Side-chain changes in a minibinder against an LprI-like domain

The site considered here, on a bacterial lysozyme inhibitor LprI-like N-terminal domain-containing protein, poses a problem of mixed chemistry. Its helices display acidic and basic side chains among leucines, histidines and aromatic rings, so a binder must cover nonpolar surface while accommodating polar groups that would otherwise face water.

Target sequence: MTAKYALAGLLLMLGQSANAQSDDEMAACVDRTNGVSEEMLDCGKVEIDKWDARLNAAYQTLLHRESGARRARLQAEQKAWLRHHLKETHRLTVDPDTGSGAFMVSQGFELDDITKRTLALERRVRDGHG

Starting minibinder, 71 residues: MEEYFTEEEMREFVKEFAEKHKGESREEALEKLREELYELIVNLEKPPPQKTAKELQRSFMKIYKEITGEQ

A model of the two together, with the target as the first chain:
């Protein structure tokens, strides 16, 4: 039982380490604010920009590797992701049911969505076949 | 960014948009412009990073406000 789960555990730890590291930096930034919403949103922007850079590096790596139908599918996936990402981010800022916390809720989605997409693409880069 | 659209291209797009939507409220027109911009941006040959996509949207929206006489 032990040997086969050791490999799976290693892969999980690598993913957890990346997310845990990002969460720790975000928490430290937020802790340095005094609960001022605008300063907390600045922390989120910095983190989102870091993930955006990683996402685009992973996407370009996959794009240059792929050709034909696989390249076309990757492009369509990225278009669909970006469309939904932008629309949902905006929708959450103007959602009448959310009230005064709308920008924080929207940024929470924005960070979560870009992080998940980035990790998915980075896994495909490491797998070599998408 | 100028890599995707020149200022002239953005202004021409917005002028055409504003003419088509004459008589609509500003809020209605801006939301429709935002929807058109989603499609314009994601259908670029090289989809931009999300930061750049948001900057492009802001640029087009600013031009709309300038052309329709509001700051």
């Amino acid at each position: 039982m032990t040997a086969k789960y050791a490999l799976a555990g290693l892969l999980l730890m690598l993913g957890q380490s990346a997310n845990a590291q990002s969460d720790d930096e975000m928490a430290a930034c937020v802790d340095r604010t005094n609960g001022v919403s605008e300063e907390m949103l600045d922390c989120g922007k910095v983190e989102i920009d870091k993930w955006d850079a990683r996402l685009n590096a992973a996407y370009q790596t996959l794009l240059h590797r792929e050709s034909g139908a696989r390249r076309a599918r990757l492009q369509a996936e990225q278009k669909a992701w970006l469309r939904h990402h932008l629309k949902e981010t905006h929708r959450l800022t103007v959602d009448p049911d959310t009230g005064s916390g709308a920008f924080m809720v929207s940024q929470g989605f924005e960070l979560d969505d870009i992080t998940k997409r980035t990790l998915a693409l980075e896994r495909r880069v490491r797998d070599g076949h998408g | 960014m100028e890599e995707y659209f020149t200022e002239e291209e953005m202004r021409e797009f917005v002028k055409e948009f504003a003419e088509k939507h004459k008589g609509e409220s500003r809020e209605e027109a801006l939301e429709k412009l935002r929807e058109e911009l989603y499609e314009l941006i994601v259908n670029l040959e090289k989809p931009p990073p999300q930061k750049t996509a948001k900057e492009l949207q802001r640029s087009f929206m600013k031009i709309y406000k300038e052309i329709t006489g509001e700051q």

All structures and all gains or losses in binding are computed predictions, not measurements. Each step alters the parent, meaning the best design so far, and is judged against it. Changes are always to the binder.

Step 1 makes E31F in helix 2, and the variant is a poorer predicted binder than the parent. The glutamate hydrogen bonds to target H90, whereas phenylalanine, which has no polar group to offer, finds no stable contact. Losing that bond probably accounts for the decline.

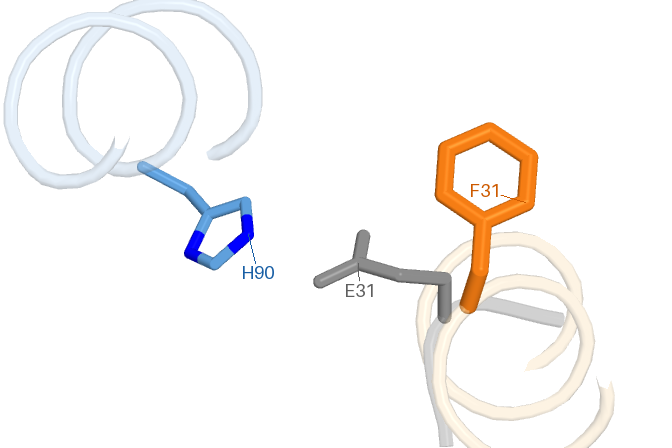
E31F beside target H90, with the old side chain in gray, the new one in orange and the target residue in blue. Only one of the repeated predictions is pictured each time, with dashes for its possible hydrogen bonds; the text goes by what most predictions agree on, which may be fewer bonds.

Step 2 combines N43Y and K51Y and scores far below the parent. Binder N43, in helix 2, only grazes target K79 and R83, but binder K51, in helix 3, makes a salt bridge with target D49 and a backbone hydrogen bond to target D52. The variant cannot be placed reliably on the target, so neither tyrosine's role can be read.

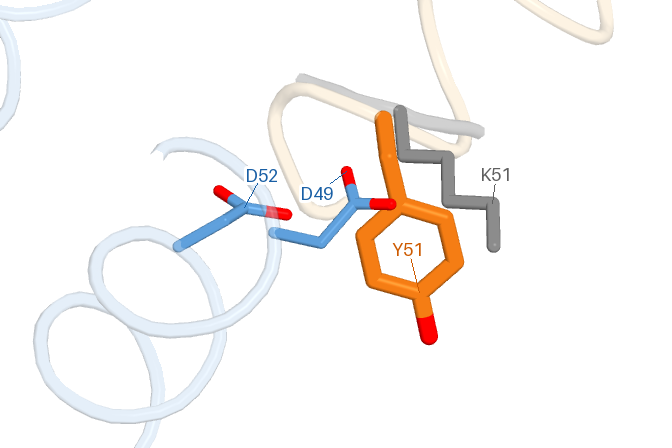
K51Y with target D49 and D52.

Step 3 introduces Y38F and V42A in helix 2, giving a better predicted binder. Without its hydroxyl, the ring still rests on target L86 and K87 and also reaches H90. The alanine keeps valine's contact with target R83 but leaves L82. Elsewhere, binder P47 settles against target Y59, Q78 and K79, while binder Q50 stops packing against target D52 and binder K51 loses its salt bridge. Less bulk may let the loop seat differently, though neither change is isolated. Both are carried forward.

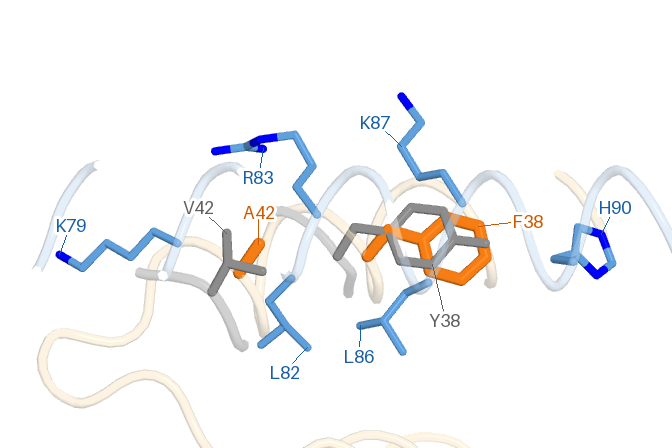
Y38F and V42A with target K79, L82, R83, L86, K87 and H90.

In step 4, E35A with P48A is far inferior by the score. The first change removes a salt bridge from helix 2 to target K87. The second leaves little of the loop's contact with target L82 and removes proline's backbone constraint. Either loss could be responsible.

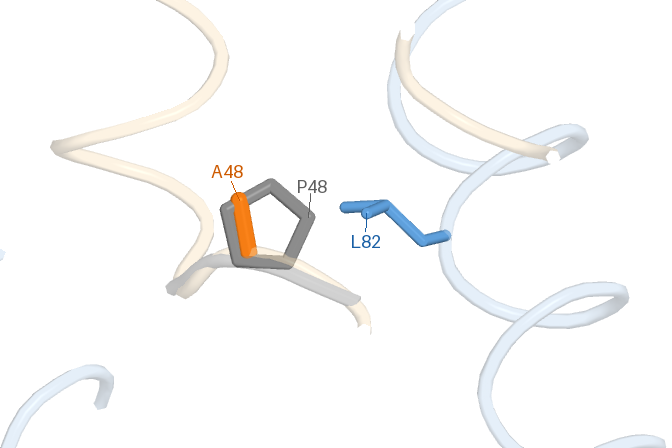
P48A beside target L82.

Step 5 places L44D and P49T in the loop, and the pair scores below the parent. Aspartate packs and forms a salt bridge with target K79, which leucine hardly reaches, and threonine retains proline's contact with target N56. The contacts do not explain the decline.

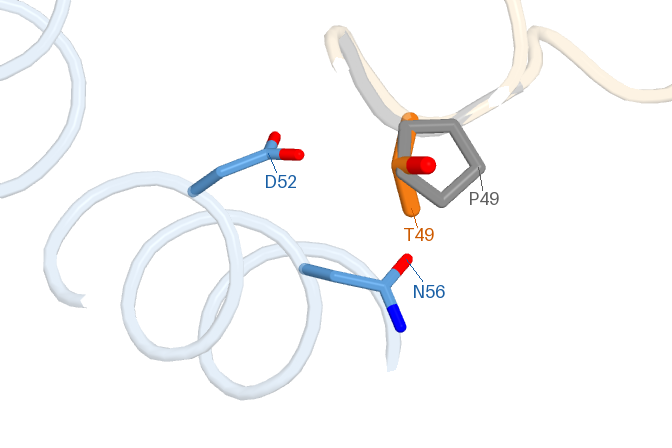
P49T with target D52 and N56.

Step 6, A42E with P47E, yields a poorer predicted binder. Binder E42 adds a salt bridge to target R83. Binder E47 pairs with target K79, hydrogen bonds to Y59 and trades contact with Q78 for Q75. However, binder E39 loses its own bridge to target R83, and binder F38 leaves target H90. The glutamates at 39 and 42 may compete for one arginine.

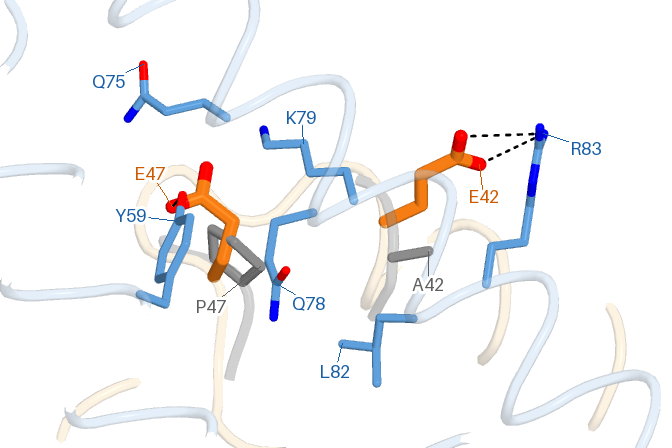
P47E and A42E with target Y59, Q75, Q78, K79, L82 and R83.

With E39Y and A53M, step 7 scores far below the parent. Beforehand, binder E39 in helix 2 forms salt bridges with target R83 and K87, and binder A53 in helix 3 lies against target L86. Afterward, no dependable bound arrangement emerges. The missing negative charge is a plausible cause, but methionine may contribute.

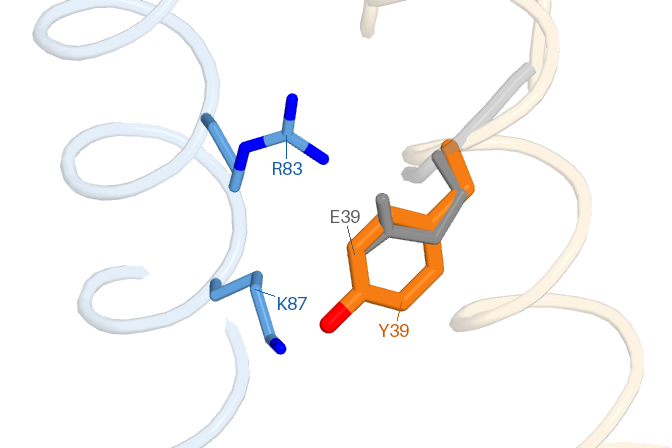
E39Y with target R83 and K87, the variant laid onto the parent's pose.

Step 8 makes the single loop change E45Q, and the result is a much poorer predicted binder. Both side chains merely brush target Q75 and K79, and binder Q50 and A53 even gain packing, so direct contacts offer no explanation. Longer-range attraction between the glutamate and the target's basic residues is one possibility.

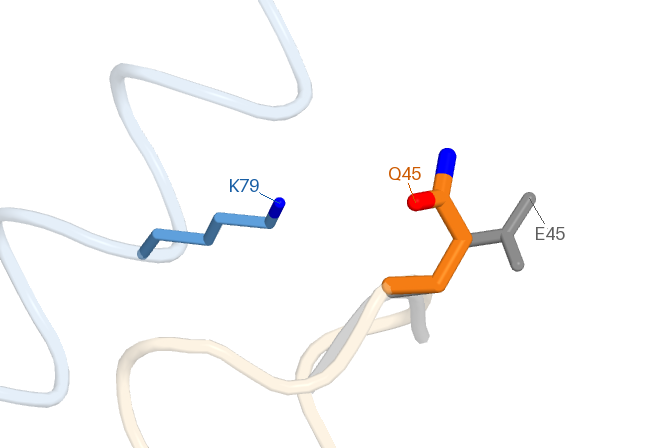
E45Q beside target K79.

Step 9 pairs E39Y with Q50Y and is far inferior by the score. The charge that engages target R83 and K87 is again removed. So is the helix 3 glutamine that hydrogen bonds to target H85 and E110. The modelled placement is too uncertain to assign new contacts. E39Y is common to this step and step 7, which casts suspicion on it without isolating it.

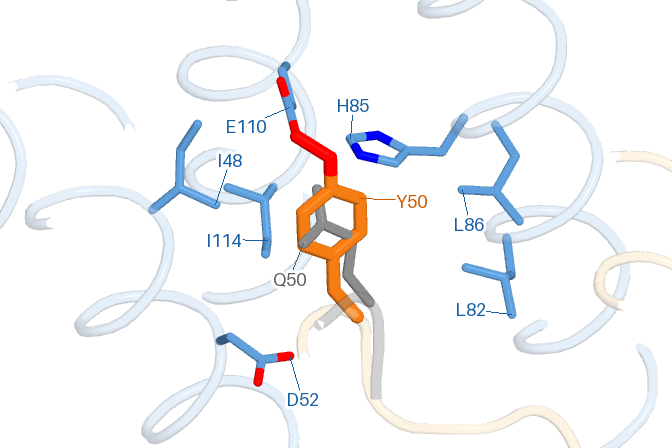
Q50Y among target I48, D52, L82, H85, L86, E110 and I114.

In step 10, I41V and K51E produce a much poorer predicted binder. Shortening the helix 2 isoleucine removes its faint contact with target L82 and L86. Binder E51 keeps the backbone hydrogen bond to target D52 and gains a salt bridge with target K45, but sits close to target D49. Repulsion between these carboxylates may outweigh the new pairing.

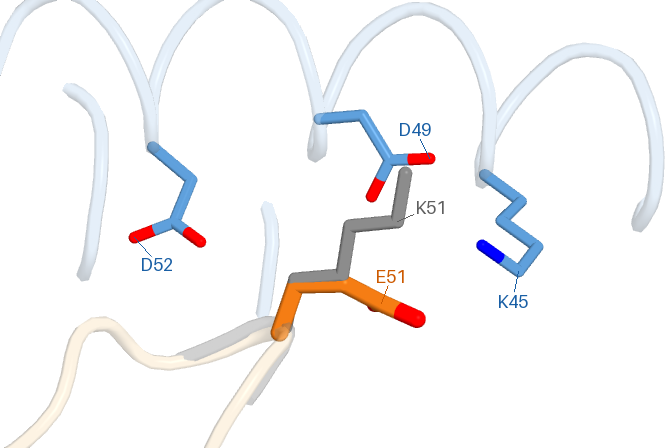
K51E with target K45, D49 and D52.

Step 11, P48M with Q50L, scores below the parent. Methionine scarcely meets target L82, where proline packs. Leucine keeps the backbone bond to target D52 and still leans on H85, but cannot make glutamine's hydrogen bonds. Binder P47 also withdraws from target Q78 and K79, and binder A53 from target L86, suggesting a disturbance that spreads beyond the changed residues.

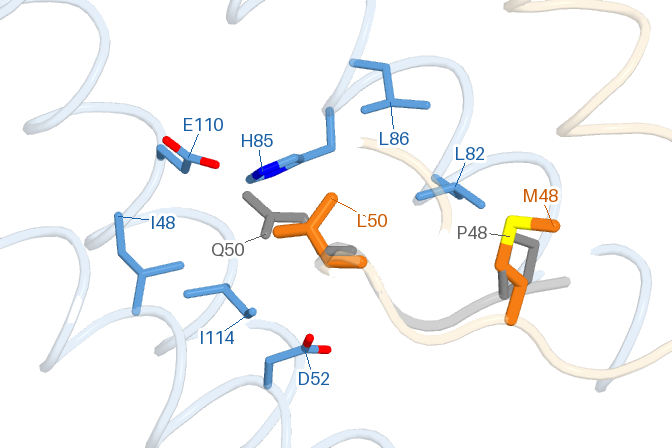
Q50L and P48M with target residues including D52, L82, H85 and E110.

Step 12 makes F38V alone and is superior by the score. Valine gives up the ring's contact with target H90 but still covers L86 and K87. Binder L44 gains a backbone hydrogen bond to target K79, and binder Q50 now meets target I114. A compact nonpolar group appears sufficient here and may let other parts of the binder sit closer. This variant becomes the parent.

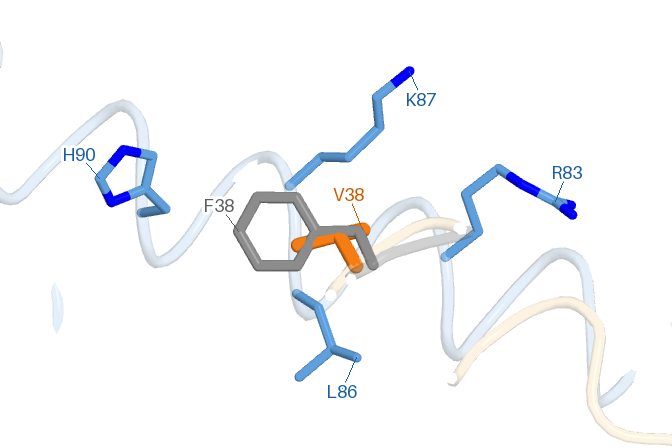
F38V with target R83, L86, K87 and H90.

Step 13 tests P47E by itself, and it scores about level with the parent. Glutamate preserves proline's packing against target Y59, Q78 and K79, adding contact with Q75, a hydrogen bond to Y59 and a salt bridge with K79. The cost of stripping water from a carboxylate may cancel these gains. The parent is retained.

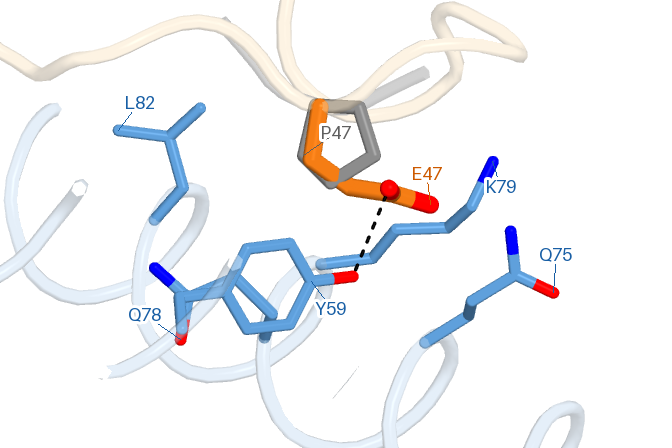
P47E with target Y59, Q75, Q78, K79 and L82.

Step 14 joins P47Y to Q57K, giving a far poorer predicted binder. Tyrosine hydrogen bonds to target Q78 and packs against Y59, Q78 and L82, leaving K79. Binder position 57, in helix 3, only skims target L86 in either form. The binder shifts, losing the hydrogen bonds from its L44 to target K79 and from its Q50 to target H85. The large ring may force this movement, although the lysine cannot be excluded.

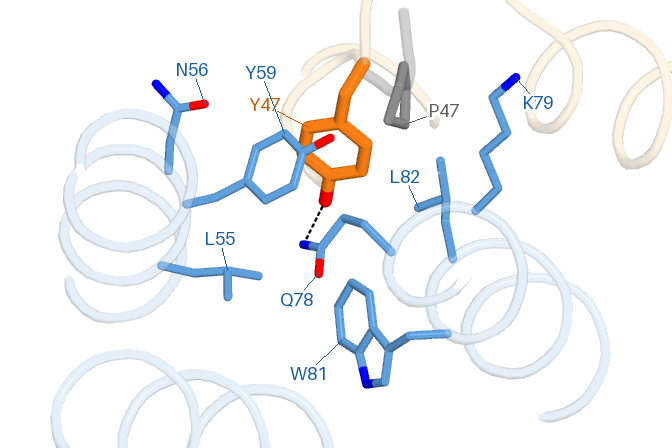
P47Y among target residues including Y59, Q78, K79 and L82.

E31K and Q50D, in step 15, score far below the parent. Lysine abandons the hydrogen bond and packing with target H90 and lies on V94 instead. Aspartate still bonds to target D52 through the backbone and to H85, but puts negative charge near target E110, formerly a hydrogen bond partner. Both changes look unfavorable, and the first echoes step 1.

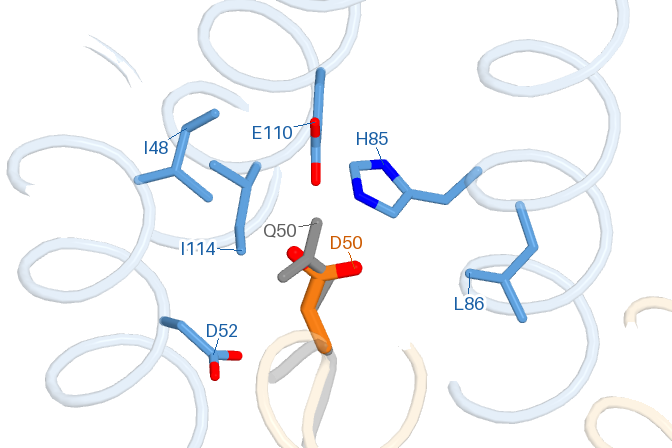
Q50D with target I48, D52, H85, L86, E110 and I114.

Step 16 makes N43H and L44Y, where helix 2 meets the loop, and is far inferior by the score. In the parent, binder N43 hydrogen bonds to target R83 and binder L44 makes a backbone bond to target K79. Both replacements have only glancing contact with K79, and binder Q50 loses its bond to target H85. The rings seem to offer nothing in return for these polar links.

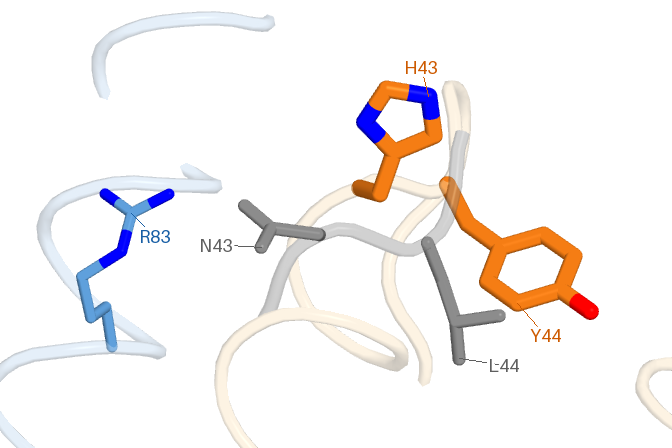
N43H and L44Y near target R83.

Step 17 combines P47I and Q50A and scores above the parent. Isoleucine lies along target Q75, Q78 and K79, leaving Y59. Alanine gives up the hydrogen bonds to target H85 and E110, but keeps the backbone bond to D52 and packs against W81. Binder R34 gains a hydrogen bond to target H90, and binder E39 and K51 gain packing with target R83 and D49, respectively. Improved nonpolar fit may explain the result, though the credit cannot be divided. The hydrogen bonds from binder N43 and L44 vanish here too, so their loss alone is unlikely to explain step 16. Both changes are carried forward.

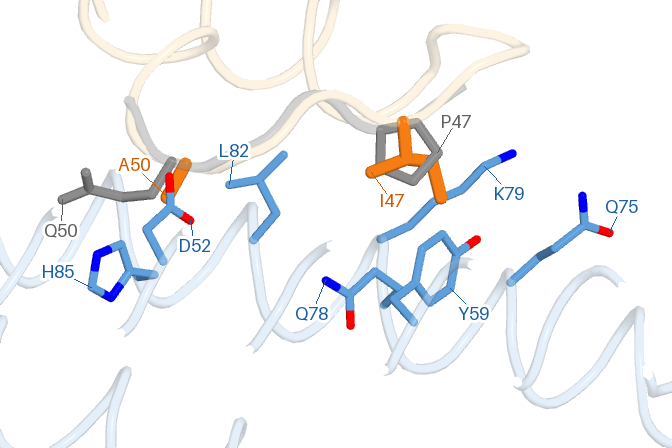
Q50A and P47I with target D52, Y59, Q75, Q78, K79, L82 and H85.

Step 18 introduces A42D and A53W, giving a comparable predicted binder. Aspartate adds a salt bridge with target R83 and a backbone hydrogen bond to K79, while tryptophan keeps alanine's contact with target L86 but not L82. Binder I41 gains packing as binder E31, E39 and A50 lose some. Gains and losses appear to balance, and the parent stays.

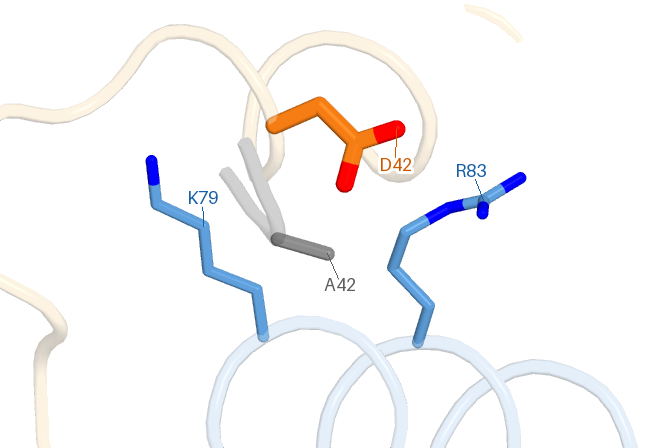
A42D with target K79 and R83, the parent laid onto the variant's pose.

The best design overall comes from step 17 and differs from the start by Y38V, V42A, P47I and Q50A. It is a far better predicted binder than the starting design, and its interface is modelled with confidence.

Final sequence: MEEYFTEEEMREFVKEFAEKHKGESREEALEKLREELVELIANLEKIPPAKTAKELQRSFMKIYKEITGEQ

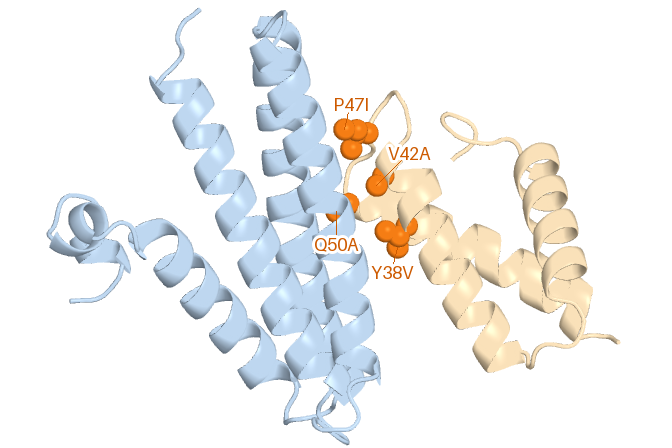
The whole final complex, with the target in pale blue, the binder in pale orange and side chains that differ from the start as orange spheres.

Along binder helix 2, the predictions favor polar partners surrounding compact nonpolar residues. Binder E31 and R34 hydrogen bond to target H90, and acidic E39 pairs with target R83 and K87. Valine at 38 and alanine at 42 cover the target surface formed by R83, L86 and K87. In the binder loop, the favored combination is isoleucine at 47 against target Q75, Q78 and K79, prolines at 48 and 49 against target L82 and N56, and glutamate at 45 despite its scant contact.

In binder helix 3, positions 50 and 51 make backbone hydrogen bonds to target D52. Alanine suffices at 50, against target W81, and at 53, against target L82 and L86. Binder K51 and K54 supply positive charge for target D49 and E110.

The predictions disfavor replacing binder E31 or E45. With less certainty, because the changes come in pairs, they also disfavor removing the acids at 35 and 39 or the prolines at 48 and 49, placing acids at 50 or 51, and putting tyrosine at 39, 43, 44, 47, 50 or 51. Variants with added salt bridges to target K79 or R83 bring no predicted gain, whereas every improvement includes trimming a side chain to a smaller, nonpolar one.